A nanobody against a bacterial HIT domain-containing protein

The surface that the nanobody covered on this bacterial HIT domain-containing protein consisted of a largely hydrophobic helix near the N-terminus, neighbouring strand residues, and a surround made mostly of loops bearing nonpolar, polar and charged side chains.

Target sequence: MNDCPFCWIAAGHLSAHHVLQDEHTLAFLDIRPATPGHTLVIPRTHARDLWDITQERHGQVAAMVHRVAALLKAALAPEGLNVRHNTGRAAGQDVPHYHVHVVPRRTGDGLRPGWTPPPAPPQELEQVLARITQAR

Starting nanobody: EVQLVESGGGLVQPGRSLTLSCAASGSISDSDIMGWYRQAPGKQRELVAAILLDNTYYADSVKGRFTISRDNAKNSIYLQMNSLRPEDTALYYCARREGYSMMKIYWGQGTQVTVSS

Predicted complex (target, then binder):
């Protein structure tokens, strides 16, 4: 993709602060980190999002995420981690190259908690599950 | 909220040089990817060059002829265009990308470069 910064990094045209890499994946620091050690993990081969990436490449990225998580734990001793991917603009995806955020967390780091939604009625859960089951 | 103002375009003969400038209204951050894009009549806008700190990227069509640079003290980026060709004729835009984001790209109004005998 000509206008994709992650493709530029994967091709060696744009440098990055590499954390780990292997034949199929790259892990490098986000240049606008949410917390120290905020790492992005990408496949080298371009895939737009979770719906576009192959199962095999998704698995390779997941394996690298696990390695990155272990390395960040050893190096930074965070109290926790967030692991997140966003597919689609509605979910906040801002680079159309599949990437997983690995974000070290500490008490008092200033990031807001997630949502605190109310419980759903059982009938609503049953109806949604039926729709999902129908699509299998 | 961030404004980009391009300058330095004009009419030049093939083989000559031009320098484009882009001034930003606010500070250019070390995490900003700055770029030059161009759009010829009837064509889609295309990336010409990009810069993150000292790291540069160039489209194949301009590699070796064009050089992007930045001056953080002046909040500006530049495009040195050497050995200009008629195919380089286009409206040139400065762009500011906040980090890797495709959703927060700020565009200038453009400066025309015309390469004609």
């Amino acid at each position: 993709m000509n206008d994709c910064p992650f493709c530029w990094i994967a091709a060696g045209h744009l440098s990055a602060h590499h954390v780990l890499q292997d034949e199929h994946t790259l892990a490098f620091l986000d240049i606008r980190p949410a917390t120290p050690g905020h790492t992005l993990v990408i496949p080298r081969t371009h895939a737009r999002d979770l719906w576009d990436i192959t199962q095999e490449r998704h698995g390779q990225v997941a394996a690298m995420v696990h390695r990155v998580a272990a390395l960040l734990k050893a190096a930074l001793a965070p109290e926790g981690l967030n692991v997140r991917h966003n597919t689609g603009r509605a979910a906040g995806q801002d680079v159309p190259h599949y990437h997983v955020h690995v974000v070290p967390r500490r008490t008092g780091d200033g990031l807001r908690p997630g949502w605190t939604p109310p419980p759903a009625p059982p009938q609503e859960l049953e109806q949604v599950l039926a729709r999902i089951t129908q699509a299998r | 909220e961030v404004q980009l103002v391009e300058s330095g375009g004009g009419l030049v003969q093939p083989g000559r040089s031009l320098t484009l400038s882009c001034a930003a209204s606010g500070s250019i951050s070390d995490s900003d990817i700055m770029g030059w894009y161009r759009q010829a009549p009837g064509k889609q806008r295309e990336l010409v060059a990009a810069i993150l700190l000292d790291n540069t990227y160039y489209a194949d069509s301009v590699k070796g002829r064009f050089t992007i640079s930045r001056d953080n003290a002046k909040n500006s980026i530049y495009l040195q265009m050497n050995s200009l060709r008629p195919e380089d004729t286009a409206l040139y835009y400065c762009a500011r990308r906040e980090g890797y984001s495709m959703m927060k790209i700020y565009w200038g109004q453009g400066t025309q470069v015309t390469v004609s005998s």

At the start, the binder's CDR3 placed Tyr100 among target Pro5, Phe6, Ile9, Phe28, Ile31 and Leu40, and ran past target Arg89 and Asp94. CDR2 lay along target Trp8 and His13 to Ser15, with CDR1 and the framework adding contacts. Numbering is sequential along each chain and follows no antibody scheme. All structures and outcomes were computed, and none was tested by experiment.

Variant 1. Ile33→Thr changed a CDR1 residue that rested against target Pro5. It was predicted to be strongly deleterious, and no reliable binding arrangement emerged. The smaller, more polar threonine probably made a poor partner for the nonpolar proline ring.

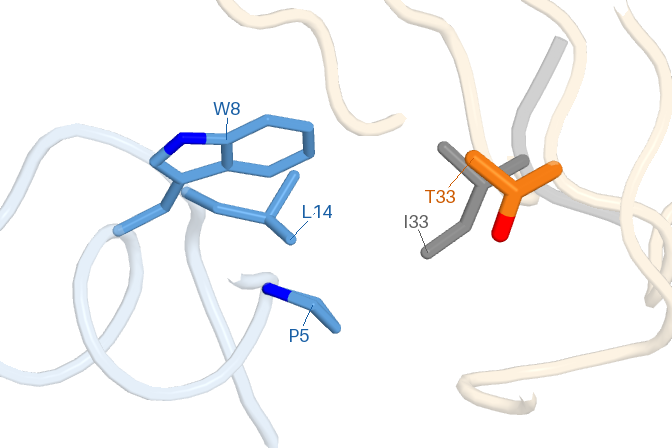
Ile33→Thr near target Pro5, Trp8 and Leu14, with the old side chain gray, the new one orange and target residues blue. Here and below, any dashes link polar atoms that lie close in one sampled model; the text follows the consensus of the predictions, so the two can differ.

Variant 2. Asp32→Ser in CDR1 was combined with Arg97→Lys in CDR3. The aspartate had grazed target Arg32, while the arginine had formed a salt bridge with target Asp3 and leaned on Pro5. The pair was far inferior to the starting design by the score. The modelled complex was uncertain, and neither substitution could be blamed separately.

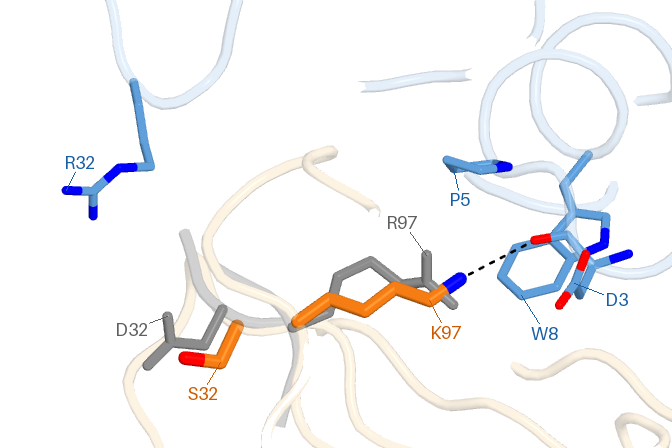
Arg97→Lys and Asp32→Ser with target Asp3, Pro5, Trp8 and Arg32.

Variant 3. Gly99→Ser added a side chain in CDR3, where glycine had lightly touched target Ile31 and Arg32. It was predicted to impair binding severely, leaving the nanobody's position unresolved. The loop may have needed glycine's small size or backbone freedom to seat binder Tyr100.

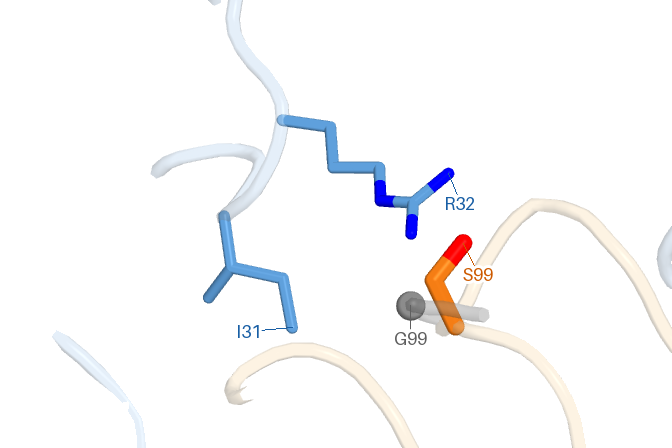
Gly99→Ser beside target Ile31 and Arg32.

Variant 4. Arg97→Trp replaced the arginine that paired with target Asp3 and met Pro5. It was expected to reduce affinity, and it gave no dependable model of the complex. The bulky, rigid indole may have been hard to accommodate, although no contacts were available to confirm this.

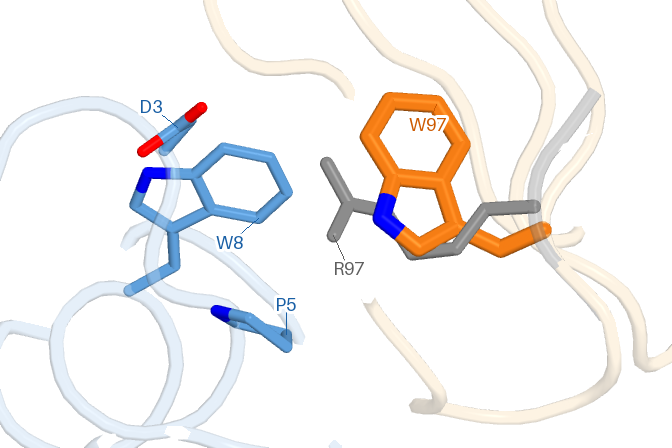
Arg97→Trp near target Asp3, Pro5 and Trp8.

Variant 5. Thr56→Ser removed a methyl group from a CDR2 residue that only brushed target His13. The change was predicted to be neutral and was not kept. Serine made marginal contact with target His13 and Leu14, suggesting that the methyl had contributed little.

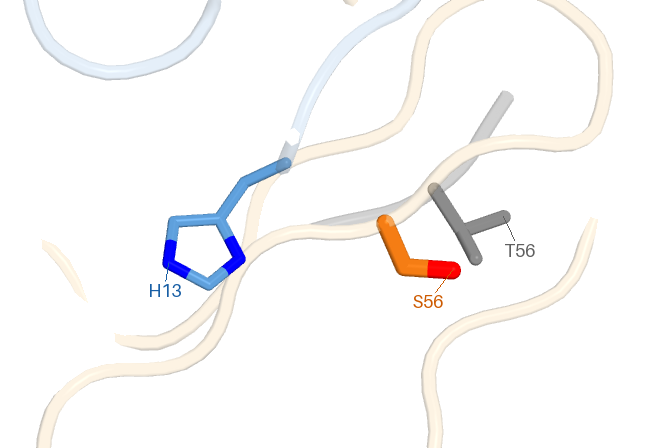
Thr56→Ser beside target His13.

Variant 6. Ile33→Leu altered the contact with target Pro5, and Tyr100→Phe removed the hydroxyl from the ring lodged in the target's hydrophobic cluster around Phe6. Together they were predicted to be highly deleterious, and the binder could not be placed with confidence. Either the altered branching or the missing hydroxyl could have mattered, since this variant did not separate them.

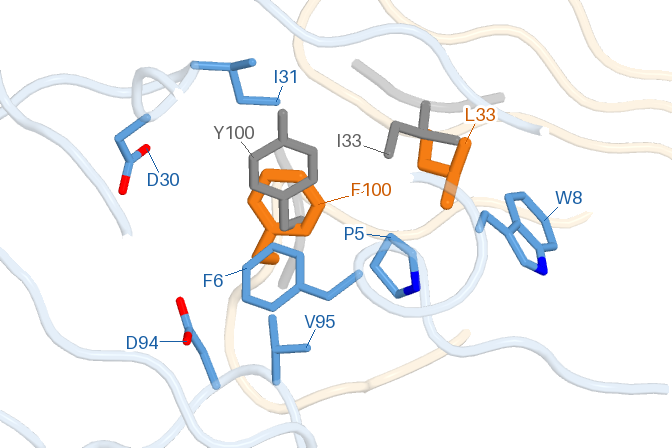
Tyr100→Phe and Ile33→Leu with target Pro5, Phe6, Trp8, Asp30, Ile31, Asp94 and Val95.

Variant 7. Ser31→Asp and Ser101→Asp introduced two carboxylates. Binder Ser31 had touched target Ile31 and hydrogen-bonded to target Arg32, while binder Ser101 had lain against target Asp94. The variant was expected to reduce affinity sharply and yielded no trustworthy complex. Repulsion between the new Asp101 and target Asp94 was plausible, but that substitution was not tested alone.

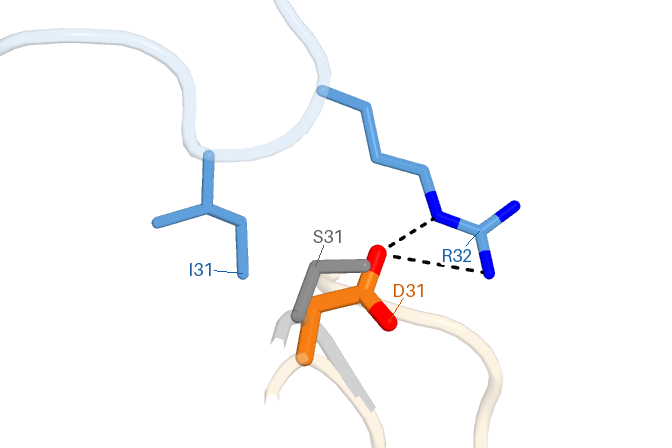
Ser31→Asp next to target Ile31 and Arg32.

Variant 8. Leu52→Phe enlarged a CDR2 side chain nestled against target Leu14 and Ile31. It was far inferior by the score, with no well-defined binding mode. Both residues are hydrophobic, so the likely problem was fitting a larger, flat ring where a branched chain had been.

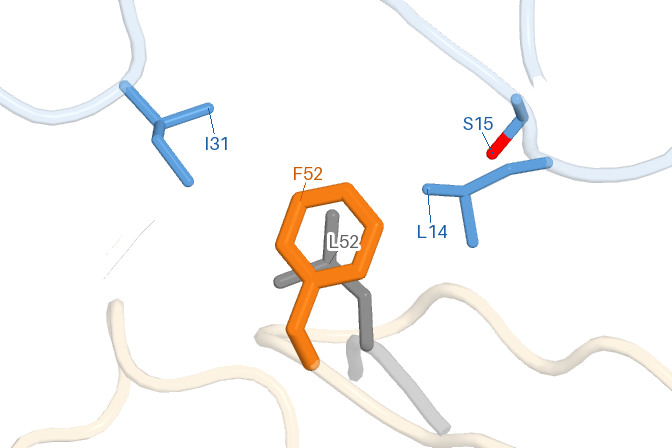
Leu52→Phe among target Leu14, Ser15 and Ile31.

Variant 9. Asn55→Ser shortened a CDR2 residue that lay on target Leu14 and Ser15 and hydrogen-bonded to the latter. It was predicted to improve binding and became the best design so far. Serine kept these contacts and added a hydrogen bond to the backbone of target Ser15, probably because its short side chain fitted closer to the loop. Elsewhere, binder Arg97 left target Pro5, and binder Arg96 approached the like-charged target Arg32.

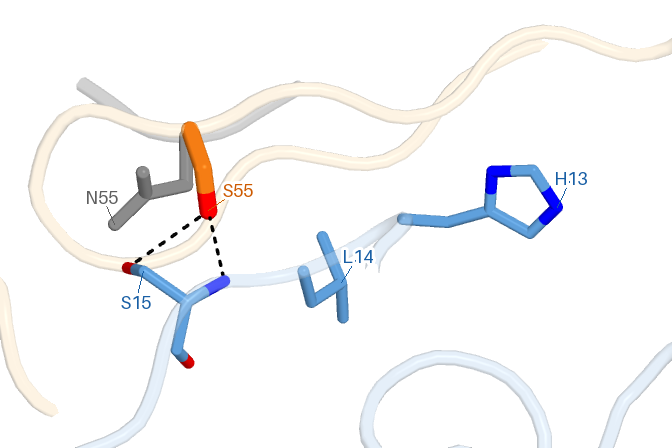
Asn55→Ser along target His13, Leu14 and Ser15.

Variant 10. Leu53→Ile changed a residue that skimmed target Ser15 and His17, while Ser55→Asn reverted the serine bonded to target Ser15. The pair was predicted to impair binding, so Ser55 stayed. Ile53 made no persistent contact, and Asn55 kept a hydrogen bond to target Ser15 but lost the backbone bond and close packing. The reversion probably explained at least part of the decline.

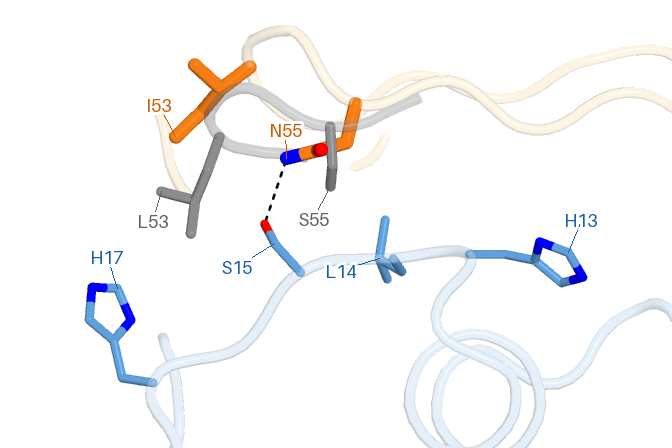
Ser55→Asn and Leu53→Ile with target His13, Leu14, Ser15 and His17.

Variant 11. Gly99→Phe put a large ring where glycine had only grazed target Ile31 and Arg32. It was predicted to be strongly deleterious, and no convincing complex formed. Serine had fared similarly, suggesting that this part of CDR3 had little tolerance for a side chain.

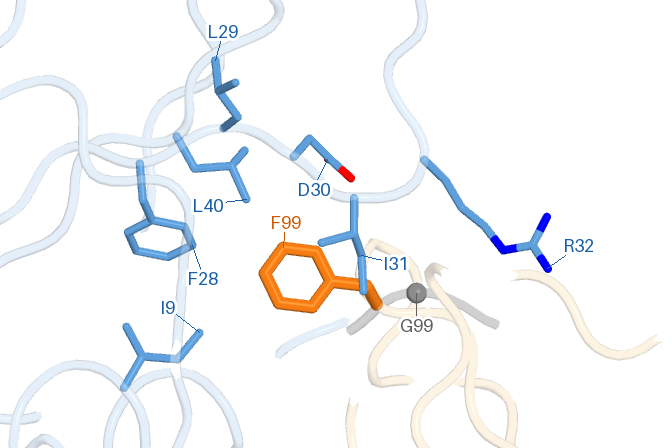
Gly99→Phe laid onto the earlier design's pose, with target Ile9, Phe28 to Arg32, and Leu40.

Variant 12. Tyr57→Pro in CDR2 came with Met103→Glu in CDR3. The tyrosine had contacted target Trp8 and His13, and the methionine target Arg89 and Asp94. The combination was predicted to be beneficial, and both substitutions joined Ser55 in the best design so far. Pro57 sat against target Trp8 and Leu14, while Glu103 formed a salt bridge with target Arg89 and still touched Asp94. Binder Leu47 and Arg97 also gained contacts with target Asp3. Charge pairing and a compact nonpolar ring may both have helped, but their shares were unknown.

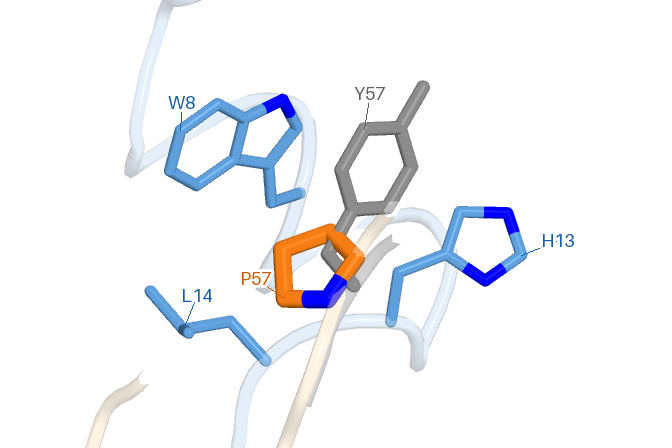
Tyr57→Pro beside target Trp8, His13 and Leu14.

Variant 13. Glu98→Tyr replaced an acidic CDR3 residue lying against target Arg32. It was expected to leave affinity about unchanged and was not adopted. Tyrosine met the same arginine, and binder Ser101 gained a hydrogen bond to target Asp94. An aromatic ring apparently suited this arginine about as well as a carboxylate.

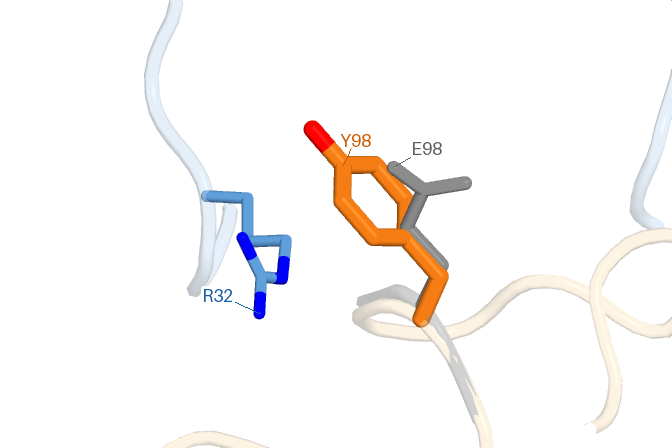
Glu98→Tyr beside target Arg32.

Variant 14. Ala50→Tyr greatly enlarged a CDR2 residue in contact with target Trp8. It was predicted to be neutral, and alanine stayed. Tyrosine lost that contact and only brushed target Asp3, while binder Leu53 reached target Ser15 and His17 and binder Asp54 bonded to target Ser15. These gains may have offset the loss.

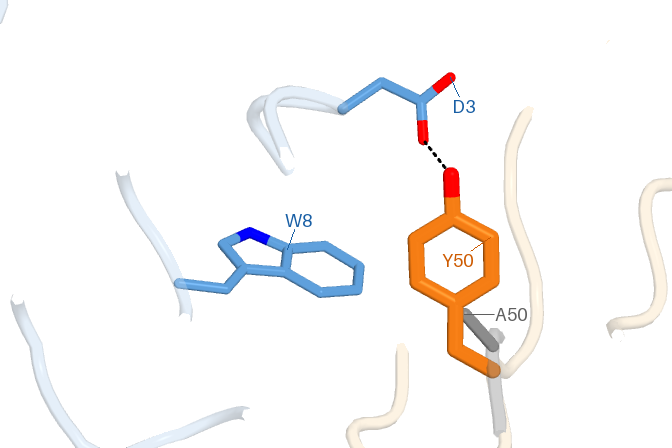
Ala50→Tyr near target Asp3 and Trp8.

Variant 15. Arg97→Phe removed an arginine that by then hydrogen-bonded to the backbone of target Asp3. The variant was equivalent by the score and was not retained. Phenylalanine scarcely reached target Pro5, and contacts elsewhere shifted away from target Trp8 and Cys4 and toward Ser15. The positive charge thus seemed dispensable in this background, and the earlier tryptophan result may have reflected its greater bulk or different surroundings.

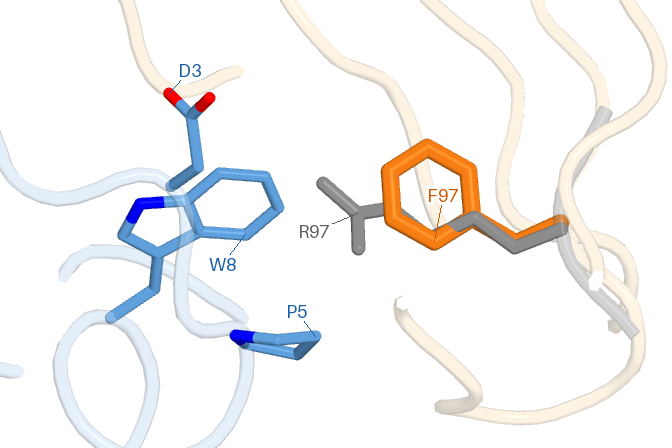
Arg97→Phe near target Asp3, Pro5 and Trp8.

Variant 16. Ser55→Tyr and Glu103→Tyr replaced, respectively, a hydrogen-bond partner of target Ser15 and the salt-bridge partner of target Arg89. They were predicted to impair binding greatly. Tyr55 lay on target Trp8, His13 and Leu14, and Tyr103 on target Arg89, Gln93, Asp94 and Pro96. The broader contact apparently failed to repay the lost polar bonds and disturbed packing at binder Leu47 and Pro57.

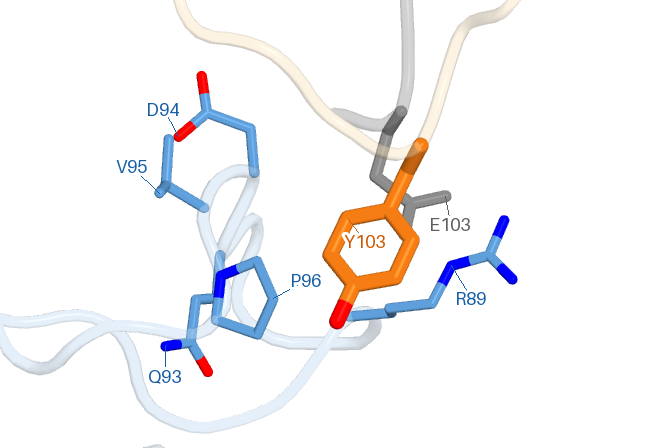
Glu103→Tyr with target Arg89 and Gln93 to Pro96.

Variant 17. Ile33→Leu was made alone, at a residue now only faintly touching target Pro5 and Leu14. It was expected to enhance affinity and was kept. Leucine packed against both, probably because its branch lies farther from the backbone. Binder Leu53 settled on target Ser15 to His17 and binder Arg96 moved away from target Arg32, although binder Ser55 lost a hydrogen bond. This cast suspicion on Tyr100→Phe in variant 6, though the backgrounds differed.

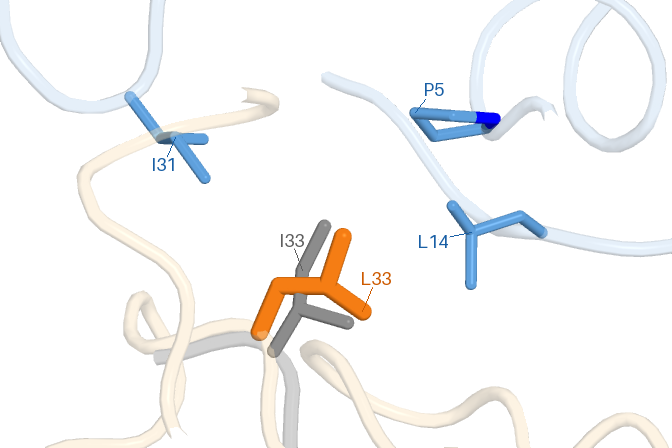
Ile33→Leu among target Pro5, Leu14 and Ile31.

The best design overall was variant 17, carrying Ile33→Leu, Asn55→Ser, Tyr57→Pro and Met103→Glu. It was far superior to the start by the score, and its interface was modelled with confidence.

Final nanobody: EVQLVESGGGLVQPGRSLTLSCAASGSISDSDLMGWYRQAPGKQRELVAAILLDSTPYADSVKGRFTISRDNAKNSIYLQMNSLRPEDTALYYCARREGYSMEKIYWGQGTQVTVSS

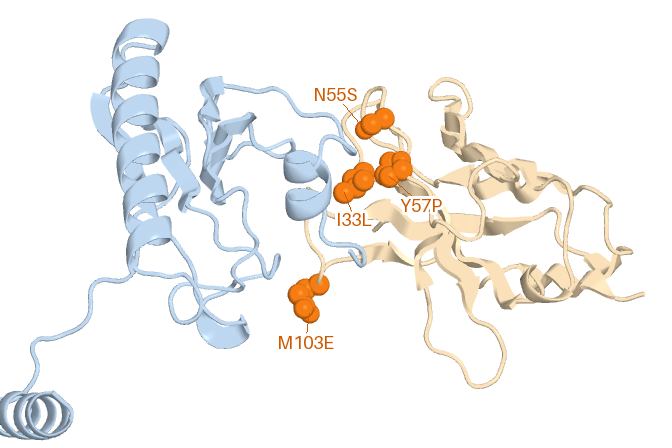
The whole final complex, with the target pale blue, the binder pale orange and side chains that differ from the start as orange spheres.

The predictions favored a closely fitted hydrophobic centre: binder Tyr100 in the cluster around target Phe6, preceded by Gly99, with Leu33 on target Pro5 and Leu14, and binder Leu52 on target Leu14 and Ile31. Around it they favored a small hydrogen-bonding residue at binder position 55, facing the backbone of target Ser15. Binder Pro57 on target Leu14 and binder Glu103 opposite target Arg89 were favored as a pair, while the backbone bond from binder Met102 to target Asp94 appeared in both the starting and final models.

Binder positions 50, 56, 97 and 98 each accepted a substitution without gain. The predictions argued against side chains at binder position 99, threonine at 33, phenylalanine at 52 and tryptophan at 97. On the weaker evidence of paired substitutions, they also discouraged removing the Tyr100 hydroxyl, adding aspartates at 31 and 101, and trading the polar bonds at 55 and 103 for aromatic bulk.